Stepwise mutation of a nanobody against pyrroline-5-carboxylate reductase

The target is pyrroline-5-carboxylate reductase from Flavobacteriaceae, possibly a single domain of it.

Target sequence: MKVLVIGAGNMGLTYAEGMSKSKLLKKKNIMVLDKSEEKLQALHKIAHFDAFDALEDCVPKADIIFVAVKPYHAEDVFKSIQALVKPQQIIISIMQV

Starting nanobody, numbered sequentially: QVQLQESGGGLVQAGGSLRLSCAASGTVSSIIIMGWYRQAPGKERELVAGIWIPGIPNYADSVKSRFTISRDNAKNTVYLQMNSLKPEDTAVYYCAALVVGPTVSEYWGQGTQVTVSS

In silico complex, binder last:
């Protein structure tokens, strides 16, 4: 059972870190995606998540997908993953005002 | 805050069946996963079955085809139907829930004993 968090901002990292401490999930099953090189480097330094910079490398592998981007990016993310997602995958949008 | 109450454990002969129930109460609207773990004496706790919202099940290989997890959303209750029970299924069975909010939180029940005699 694999989880993908799209977006490694404050909200995305908070969720990924919380999930990594859960006994219901294993750290190896938590994937995080961000296209920012700065955030990818921070992921390698802060936590040993399975980090990705390309949607096609992680979206098909996930069972549940958290979209943890700012609201003005969410539509672009949904459009970008539309061709990659499968009918059984669950997508959850995490929005913060 | 979420509270979990297990029920349905007991003593059963090998080849028999039991149905476990886990009722969730409190702030249940933010639960994203409910599931069952078990711990046999002297062993580490292991995942048995989990269920994601809106109801996608996941099973450990050792219980596939024998166990079925289901959820009654109206009652915030998860069931574990255990068929073709074996002595190696003997353990304390724990219900757990993963809850999303400002952070991610995990809640556990007190456990229910399942004993399978040969």
């Amino acid at each position: 059972m694999k989880v993908l968090v799209i977006g490694a901002g404050n909200m995305g990292l908070t969720y990924a870190e919380g999930m990594s401490k859960s006994k219901l999930l294993k750290k190896k099953n938590i994937m995080v995606l961000d296209k920012s090189e700065e955030k990818l480097q921070a992921l390698h330094k802060i936590a040993h998540f399975d980090a990705f910079d390309a949607l096609e490398d992680c979206v098909p592998k996930a069972d549940i997908i958290f979209v943890a981007v700012k609201p003005y990016h969410a539509e672009d993310v949904f459009k970008s993953i539309q061709a990659l997602v499968k009918p059984q995958q669950i997508i959850i949008s995490i929005m913060q005002v | 805050q979420v509270q979990l109450q297990e029920s349905g454990g007991g003593l059963v002969q090998a080849g028999g069946s039991l149905r476990l129930s886990c009722a969730a109460s409190g702030t249940v609207s933010s639960i994203i996963i409910m599931g069952w773990y078990r711990q046999a004496p002297g062993k580490e706790r292991e995942l048995v079955a989990g269920i994601w919202i809106p109801g996608i099940p996941n099973y450990a290989d050792s219980v596939k085809s024998r166990f079925t997890i289901s959820r009654d959303n109206a009652k915030n209750t998860v069931y574990l139907q255990m068929n073709s029970l074996k002595p190696e299924d003997t353990a304390v069975y724990y219900c757990a829930a993963l809850v999303v909010g400002p952070t991610v939180s995990e809640y556990w029940g007190q456990g229910t004993q399942v004993t399978v005699s040969s």

All structures are computer models, and all effects on binding are predicted from them rather than measured.

Step 1. Tyrosine in place of Val100 and glutamine in place of Glu106, both in the nanobody's CDR3, leave the modelled interaction about as strong as before. Valine touches only target Tyr15, whereas the larger ring also reaches Phe66 and Ile92. Glutamine keeps a hydrogen bond to target Ser22 but loses the glutamate's bonds to the backbone of Lys23 and Leu24. Gain and loss may cancel. The starting sequence remains the working design.

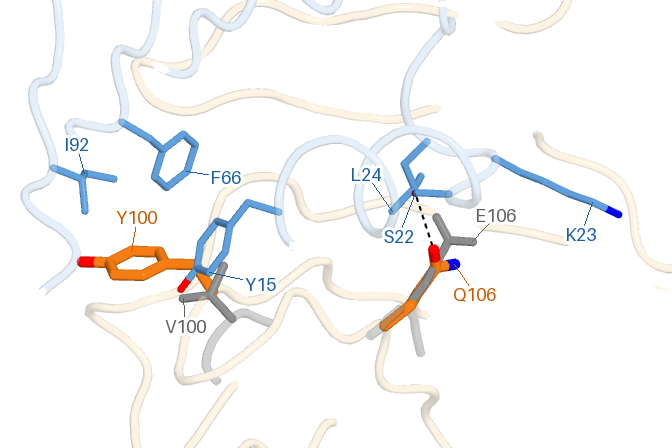
Tyrosine for Val100 and glutamine for Glu106 (old side chains gray, new ones orange), with target Tyr15, Ser22, Lys23, Leu24, Phe66 and Ile92 in blue. Only one of the repeated predictions is pictured each time, with dashes for its possible hydrogen bonds; some don't hold up in repeat predictions, and the text doesn't count them.

Step 2. With methionine in place of Ile56 (CDR2) and valine in place of Thr103 (CDR3), the nanobody is about as likely to bind, by the model. The original residues only graze the target, Ile56 at Gln88 and Ile90, Thr103 at Thr14. The variant cannot be placed reliably, so its contacts are unknown. Neither mutation is kept.

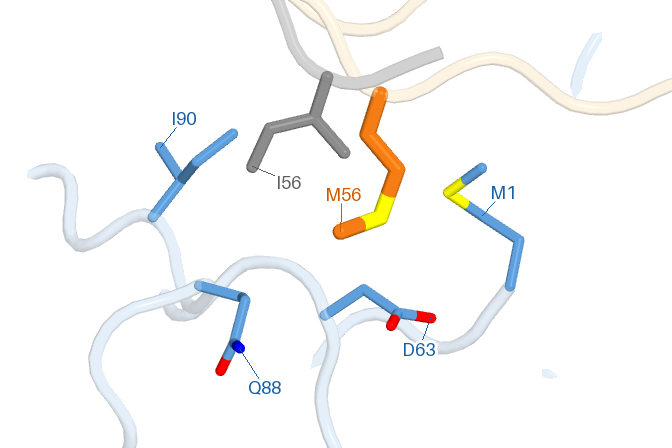
Methionine for Ile56, with target Met1, Asp63, Gln88 and Ile90.

Step 3. Tyrosine in place of Val100 and leucine in place of Gly101 make the modelled interaction stronger. The tyrosine lies against target Phe66, Ile92 and Ile94, a nonpolar patch that valine does not reach. Leucine makes little contact and loses the glycine's backbone hydrogen bond to target Tyr15, but the backbones of binder Tyr100 and Pro102 now bond to that residue. The ring plausibly drives the gain, although it is not tested alone. Both mutations enter the working design.

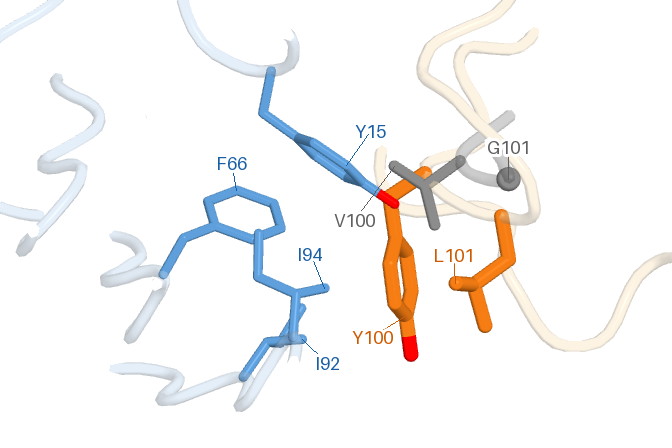
Tyrosine for Val100 and leucine for Gly101, with target Tyr15, Phe66, Ile92 and Ile94.

Step 4. Threonine in place of Pro54 and arginine in place of Asn58, both in CDR2, are predicted to stabilize the complex greatly. Threonine adds target Met1 to the proline's contact with Ile90. Where asparagine has no consistent partner, arginine hydrogen-bonds to the backbone of target Lys23 and lies against Lys26, despite their like charges. Binder Leu47 gains contact with target Leu24, while binder Glu106 and Trp108 lose their links to Lys23. The benefit cannot be divided between the mutations, and both are carried forward.

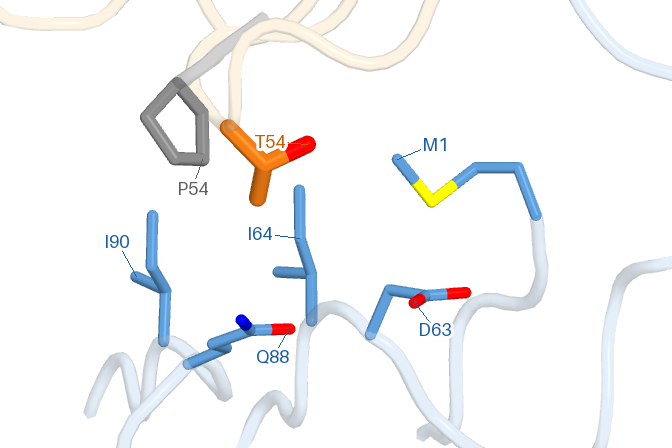
Threonine for Pro54, with the earlier binder overlaid on the new pose and target Met1, Asp63, Ile64, Gln88 and Ile90.

Step 5. A variant with leucine in place of Thr54 and tyrosine in place of Ala96 (CDR3) is expected to be a much weaker binder. Threonine rests against target Met1 and Ile90, and alanine just reaches Leu24. Either larger side chain might crowd the interface, but no dependable pose shows this. The working design is unchanged.

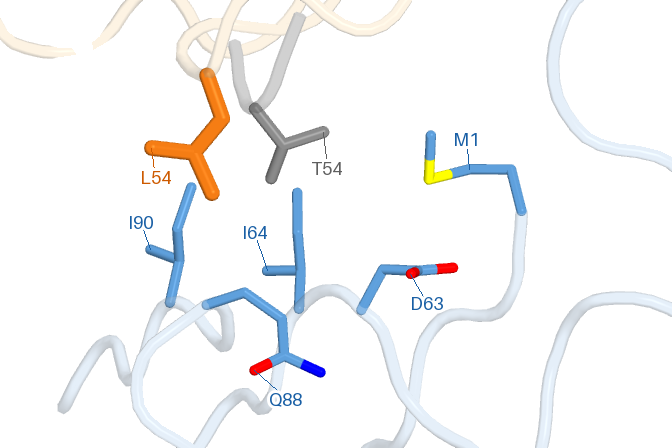
Leucine for Thr54, with target Met1, Asp63, Ile64, Gln88 and Ile90.

Step 6. Lysine in place of Gly35 (CDR1) and tyrosine in place of Thr103 make binding far less likely, by the model. Glycine skims target Leu24, and threonine skims Thr14 and Tyr15. A long, charged side chain could be hard to accommodate beside the leucine, though the variant's position is too uncertain to tell. Both mutations are dropped.

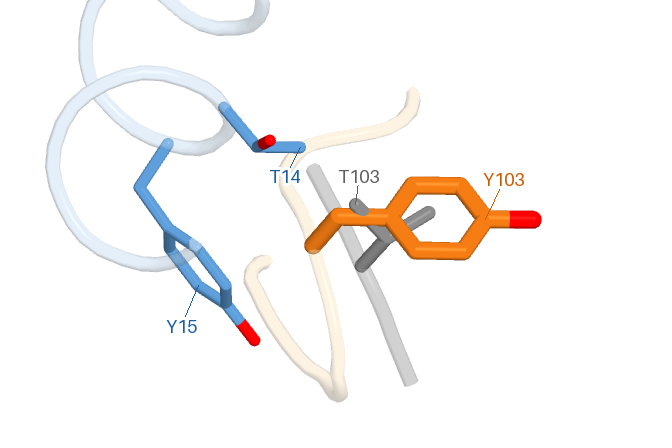
Tyrosine for Thr103, with the variant overlaid on the earlier design's pose and target Thr14 and Tyr15.

Step 7. With leucine in place of Ile56 and histidine in place of Glu106, the modelled interaction gets much weaker. Leucine retains contact with target Met1, although binder Thr54 loses it. Histidine still hydrogen-bonds to target Ser22 but no longer rests on Leu24, and it removes a negative charge near target Lys23. These modest changes do not fully explain so large a drop. The working design stands.

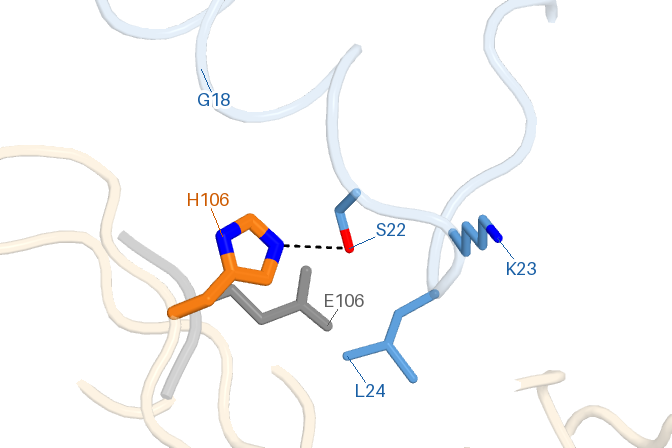
Histidine for Glu106, with target Gly18, Ser22, Lys23 and Leu24.

Step 8. Tyrosine in place of Thr54 and aspartate in place of Glu106 are predicted to destabilize the complex. Aspartate preserves the contacts with target Ser22 and Leu24 and adds a hydrogen bond to the Lys23 backbone. Tyrosine, however, loses target Met1 and hardly meets Ile90, while binder Ile53 leaves Ile90 and binder Ile33 and Leu47 leave Leu24. A poor fit of the bulky ring is the likelier cause. Neither mutation is retained.

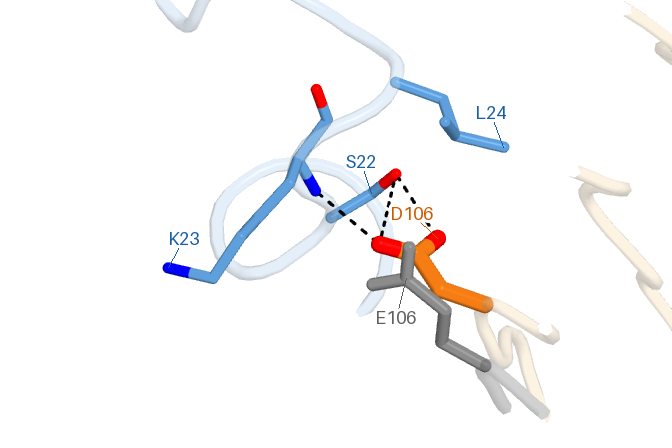
Aspartate for Glu106, with target Ser22, Lys23 and Leu24.

Step 9. Leucine in place of both Trp52 (CDR2) and Tyr100 gives what is expected to be a far weaker binder. The pose shifts, with position 52 losing target Val3 and Leu25 and position 100 losing Tyr15 and Ile92. New contacts, including a salt bridge from binder Arg58 to target Asp63, do not compensate. Leucine is nonpolar but probably too small to replace a broad ring at one or both sites. The working design keeps both aromatics.

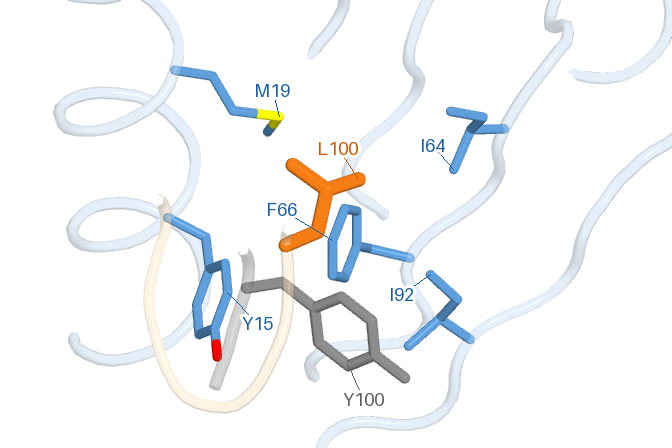
Leucine for Tyr100, with target Tyr15, Met19, Ile64, Phe66 and Ile92.

Step 10. Histidine in place of Gly35 and arginine in place of Gly50 (CDR2) weaken the modelled interaction sharply. Gly35 only brushes target Leu24, and Gly50 has no lasting contact. No trustworthy pose emerges for the variant, but the glycines may be leaving room that large polar side chains would block. Both mutations are discarded.

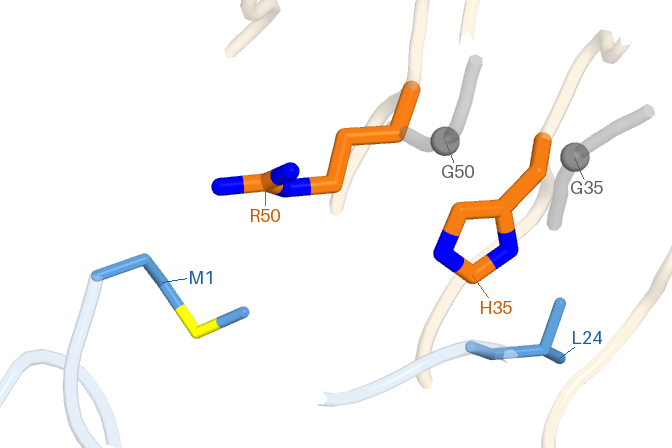
Histidine for Gly35 and arginine for Gly50, with target Met1 and Leu24.

Step 11. With threonine in place of Ile56 and glycine in place of Leu101, the nanobody is more likely to bind, by the model. Threonine keeps the contact with target Met1. The restored glycine takes back the backbone hydrogen bond to target Tyr15 from binder Tyr100 and Pro102, perhaps because its flexibility suits this loop. Binder Trp52 gains target Asn29 and binder Thr103 settles against Thr14, while binder Thr54 loses Ile90. The two effects are not separated, and both mutations join the working design.

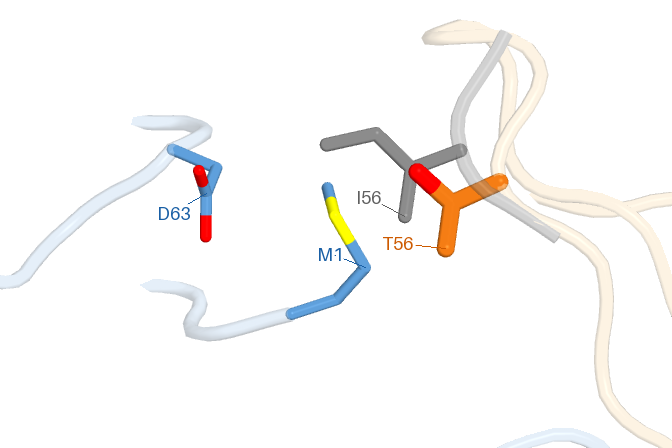
Threonine for Ile56, with target Met1 and Asp63.

Step 12. Leucine in place of Ile53 (CDR2) and glutamate in place of Arg58 neither stabilize nor destabilize the predicted complex appreciably. Leucine covers target Ile64 and Ile90 as isoleucine does. Glutamate forfeits the arginine's hydrogen bonds to the backbone of target Lys23 and Leu24, but also removes a positive charge beside Lys26, which may offset the loss. The working design stays as it is.

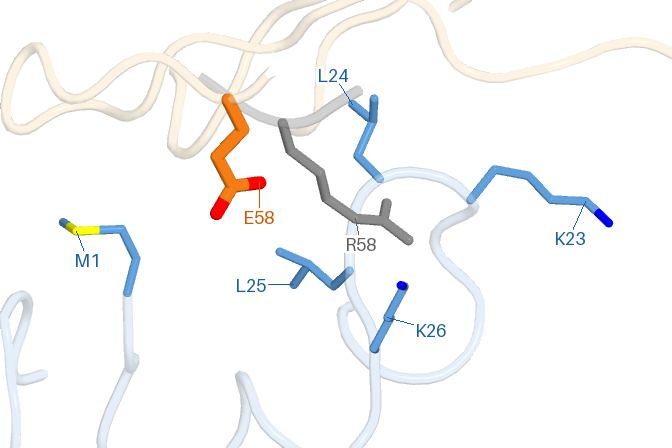
Glutamate for Arg58, with target Met1, Lys23, Leu24, Leu25 and Lys26.

Step 13. Proline in place of Ala97 and isoleucine in place of Leu98, both in CDR3, are predicted to destabilize the complex severely. Alanine lightly touches target Leu24, and leucine sits against Met19 and Ser22. Proline and a β-branched residue both restrict the backbone and could distort the loop, although the variant has no reliable pose to confirm it. Neither is adopted.

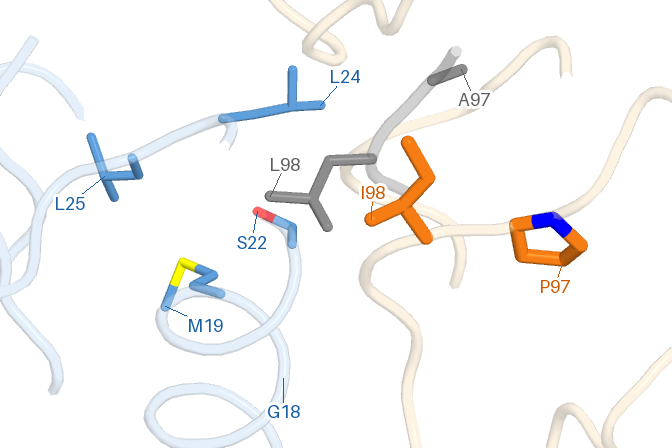
Proline for Ala97 and isoleucine for Leu98, with target Gly18, Met19, Ser22, Leu24 and Leu25.

Step 14. Serine in place of Arg58 and arginine in place of Pro102 yield a binder expected to be about equally strong. Serine makes no persistent contact, and position 102 stays at the fringe of target Met11, Thr14 and Tyr15. Together with step 12, this suggests that the hydrogen bonds of binder Arg58 bring little net benefit. The working design is retained.

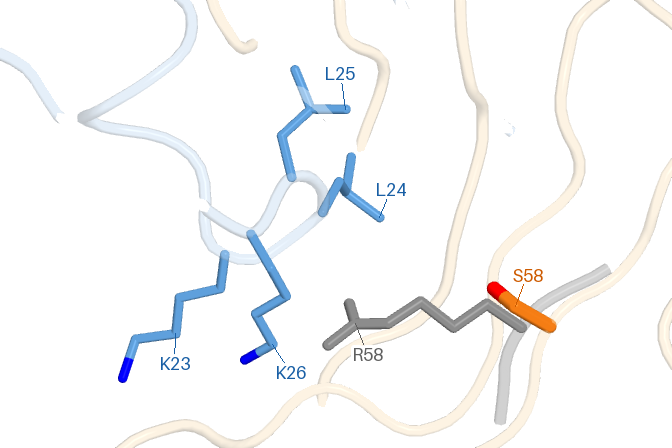
Serine for Arg58, with target Lys23, Leu24, Leu25 and Lys26.

Step 15. Given isoleucine in place of Ala96 and threonine in place of Glu106, the nanobody is much less likely to bind, by the model. Isoleucine makes fuller contact with target Leu24, but binder Tyr37 loses its hydrogen bond to that residue's backbone. The shorter threonine loses both Leu24 and the hydrogen bond to target Ser22. Added packing apparently cannot make up for these polar anchors. Both mutations are set aside.

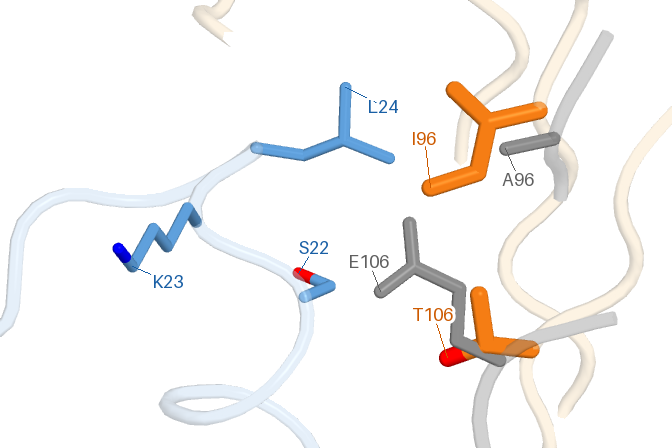
Isoleucine for Ala96 and threonine for Glu106, with target Ser22, Lys23 and Leu24.

Step 16. The mutations are leucine in place of Gly35 and methionine in place of Tyr100, and the modelled interaction becomes far weaker. Methionine retains target Ile92 but loses Tyr15 and Phe66. Leucine meets target Leu24, yet the pose moves: binder Ile33 leaves Leu24 and Leu25, and binder Tyr37 loses its bond to the Lys23 backbone. Crowding at position 35 and the missing ring may both contribute. The working design is unaltered.

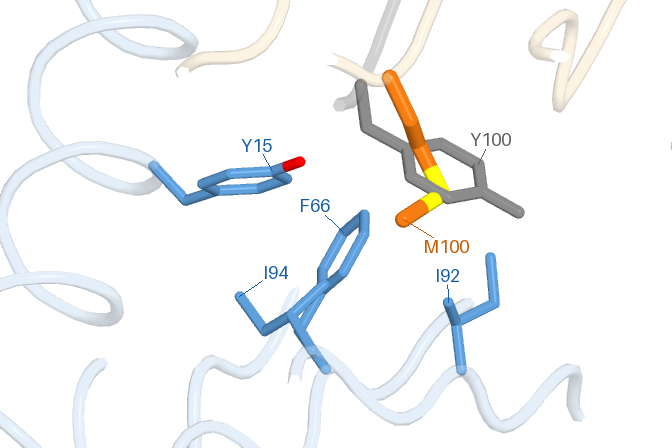
Methionine for Tyr100, with target Tyr15, Phe66, Ile92 and Ile94.

Step 17. With proline in place of Leu98 and isoleucine in place of Pro102, a much weaker binder is expected. Leucine contacts target Met19 and Ser22, whereas Pro102 is peripheral and accepts arginine in step 14. Position 98 is therefore the more probable cause, though the variant's pose is unresolved. Neither mutation is kept.

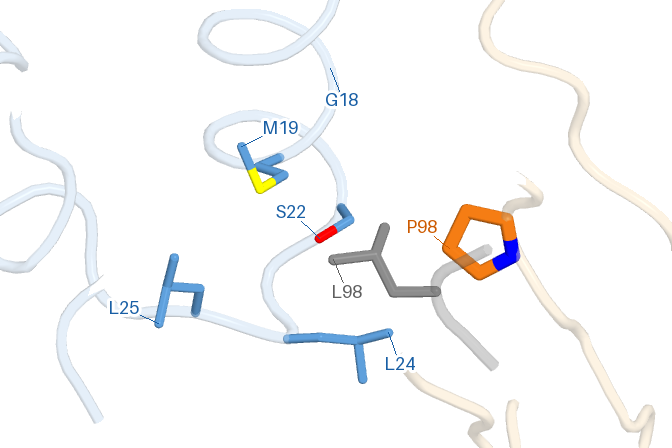
Proline for Leu98, with target Gly18, Met19, Ser22, Leu24 and Leu25.

The best design is the working design from step 11. It differs from the start at Thr54, Thr56, Arg58 and Tyr100, has a confidently modelled interface, and is expected to be a far stronger binder.

Final nanobody: QVQLQESGGGLVQAGGSLRLSCAASGTVSSIIIMGWYRQAPGKERELVAGIWITGTPRYADSVKSRFTISRDNAKNTVYLQMNSLKPEDTAVYYCAALVYGPTVSEYWGQGTQVTVSS

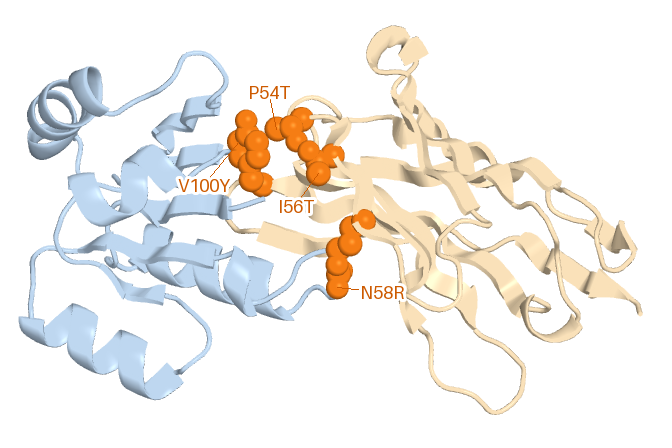
The final complex, with the target pale blue, the nanobody pale orange and side chains that differ from the start as orange spheres.

Because mutations come in pairs, preferences at single positions are inferences. The predictions favor broad aromatic side chains over the target's nonpolar surface: binder Trp52 on Met1, Val3, Leu25 and Ile64, and binder Tyr100 on Tyr15, Phe66 and Ile92. Aliphatic residues fill in around them, with isoleucine or leucine at binder position 53 on target Ile64 and Ile90, and binder Leu98 and Val104 on Met19. Small threonines at binder positions 54 and 56 suit target Met1, and binder Gly101 offers a backbone hydrogen bond to Tyr15.

At the target's Ser22 to Leu24 loop, the predictions favor hydrogen bonds from binder Tyr37 to the backbone and from binder Glu106 to Ser22, with binder Ile33 and Leu47 against Leu24. Binder positions 58 and 102 appear tolerant. The models argue against enlarging binder Gly35, Gly50, Ala96 or Thr54, putting proline at 97 or 98, placing histidine or threonine at 106, and trading either aromatic anchor for a smaller side chain.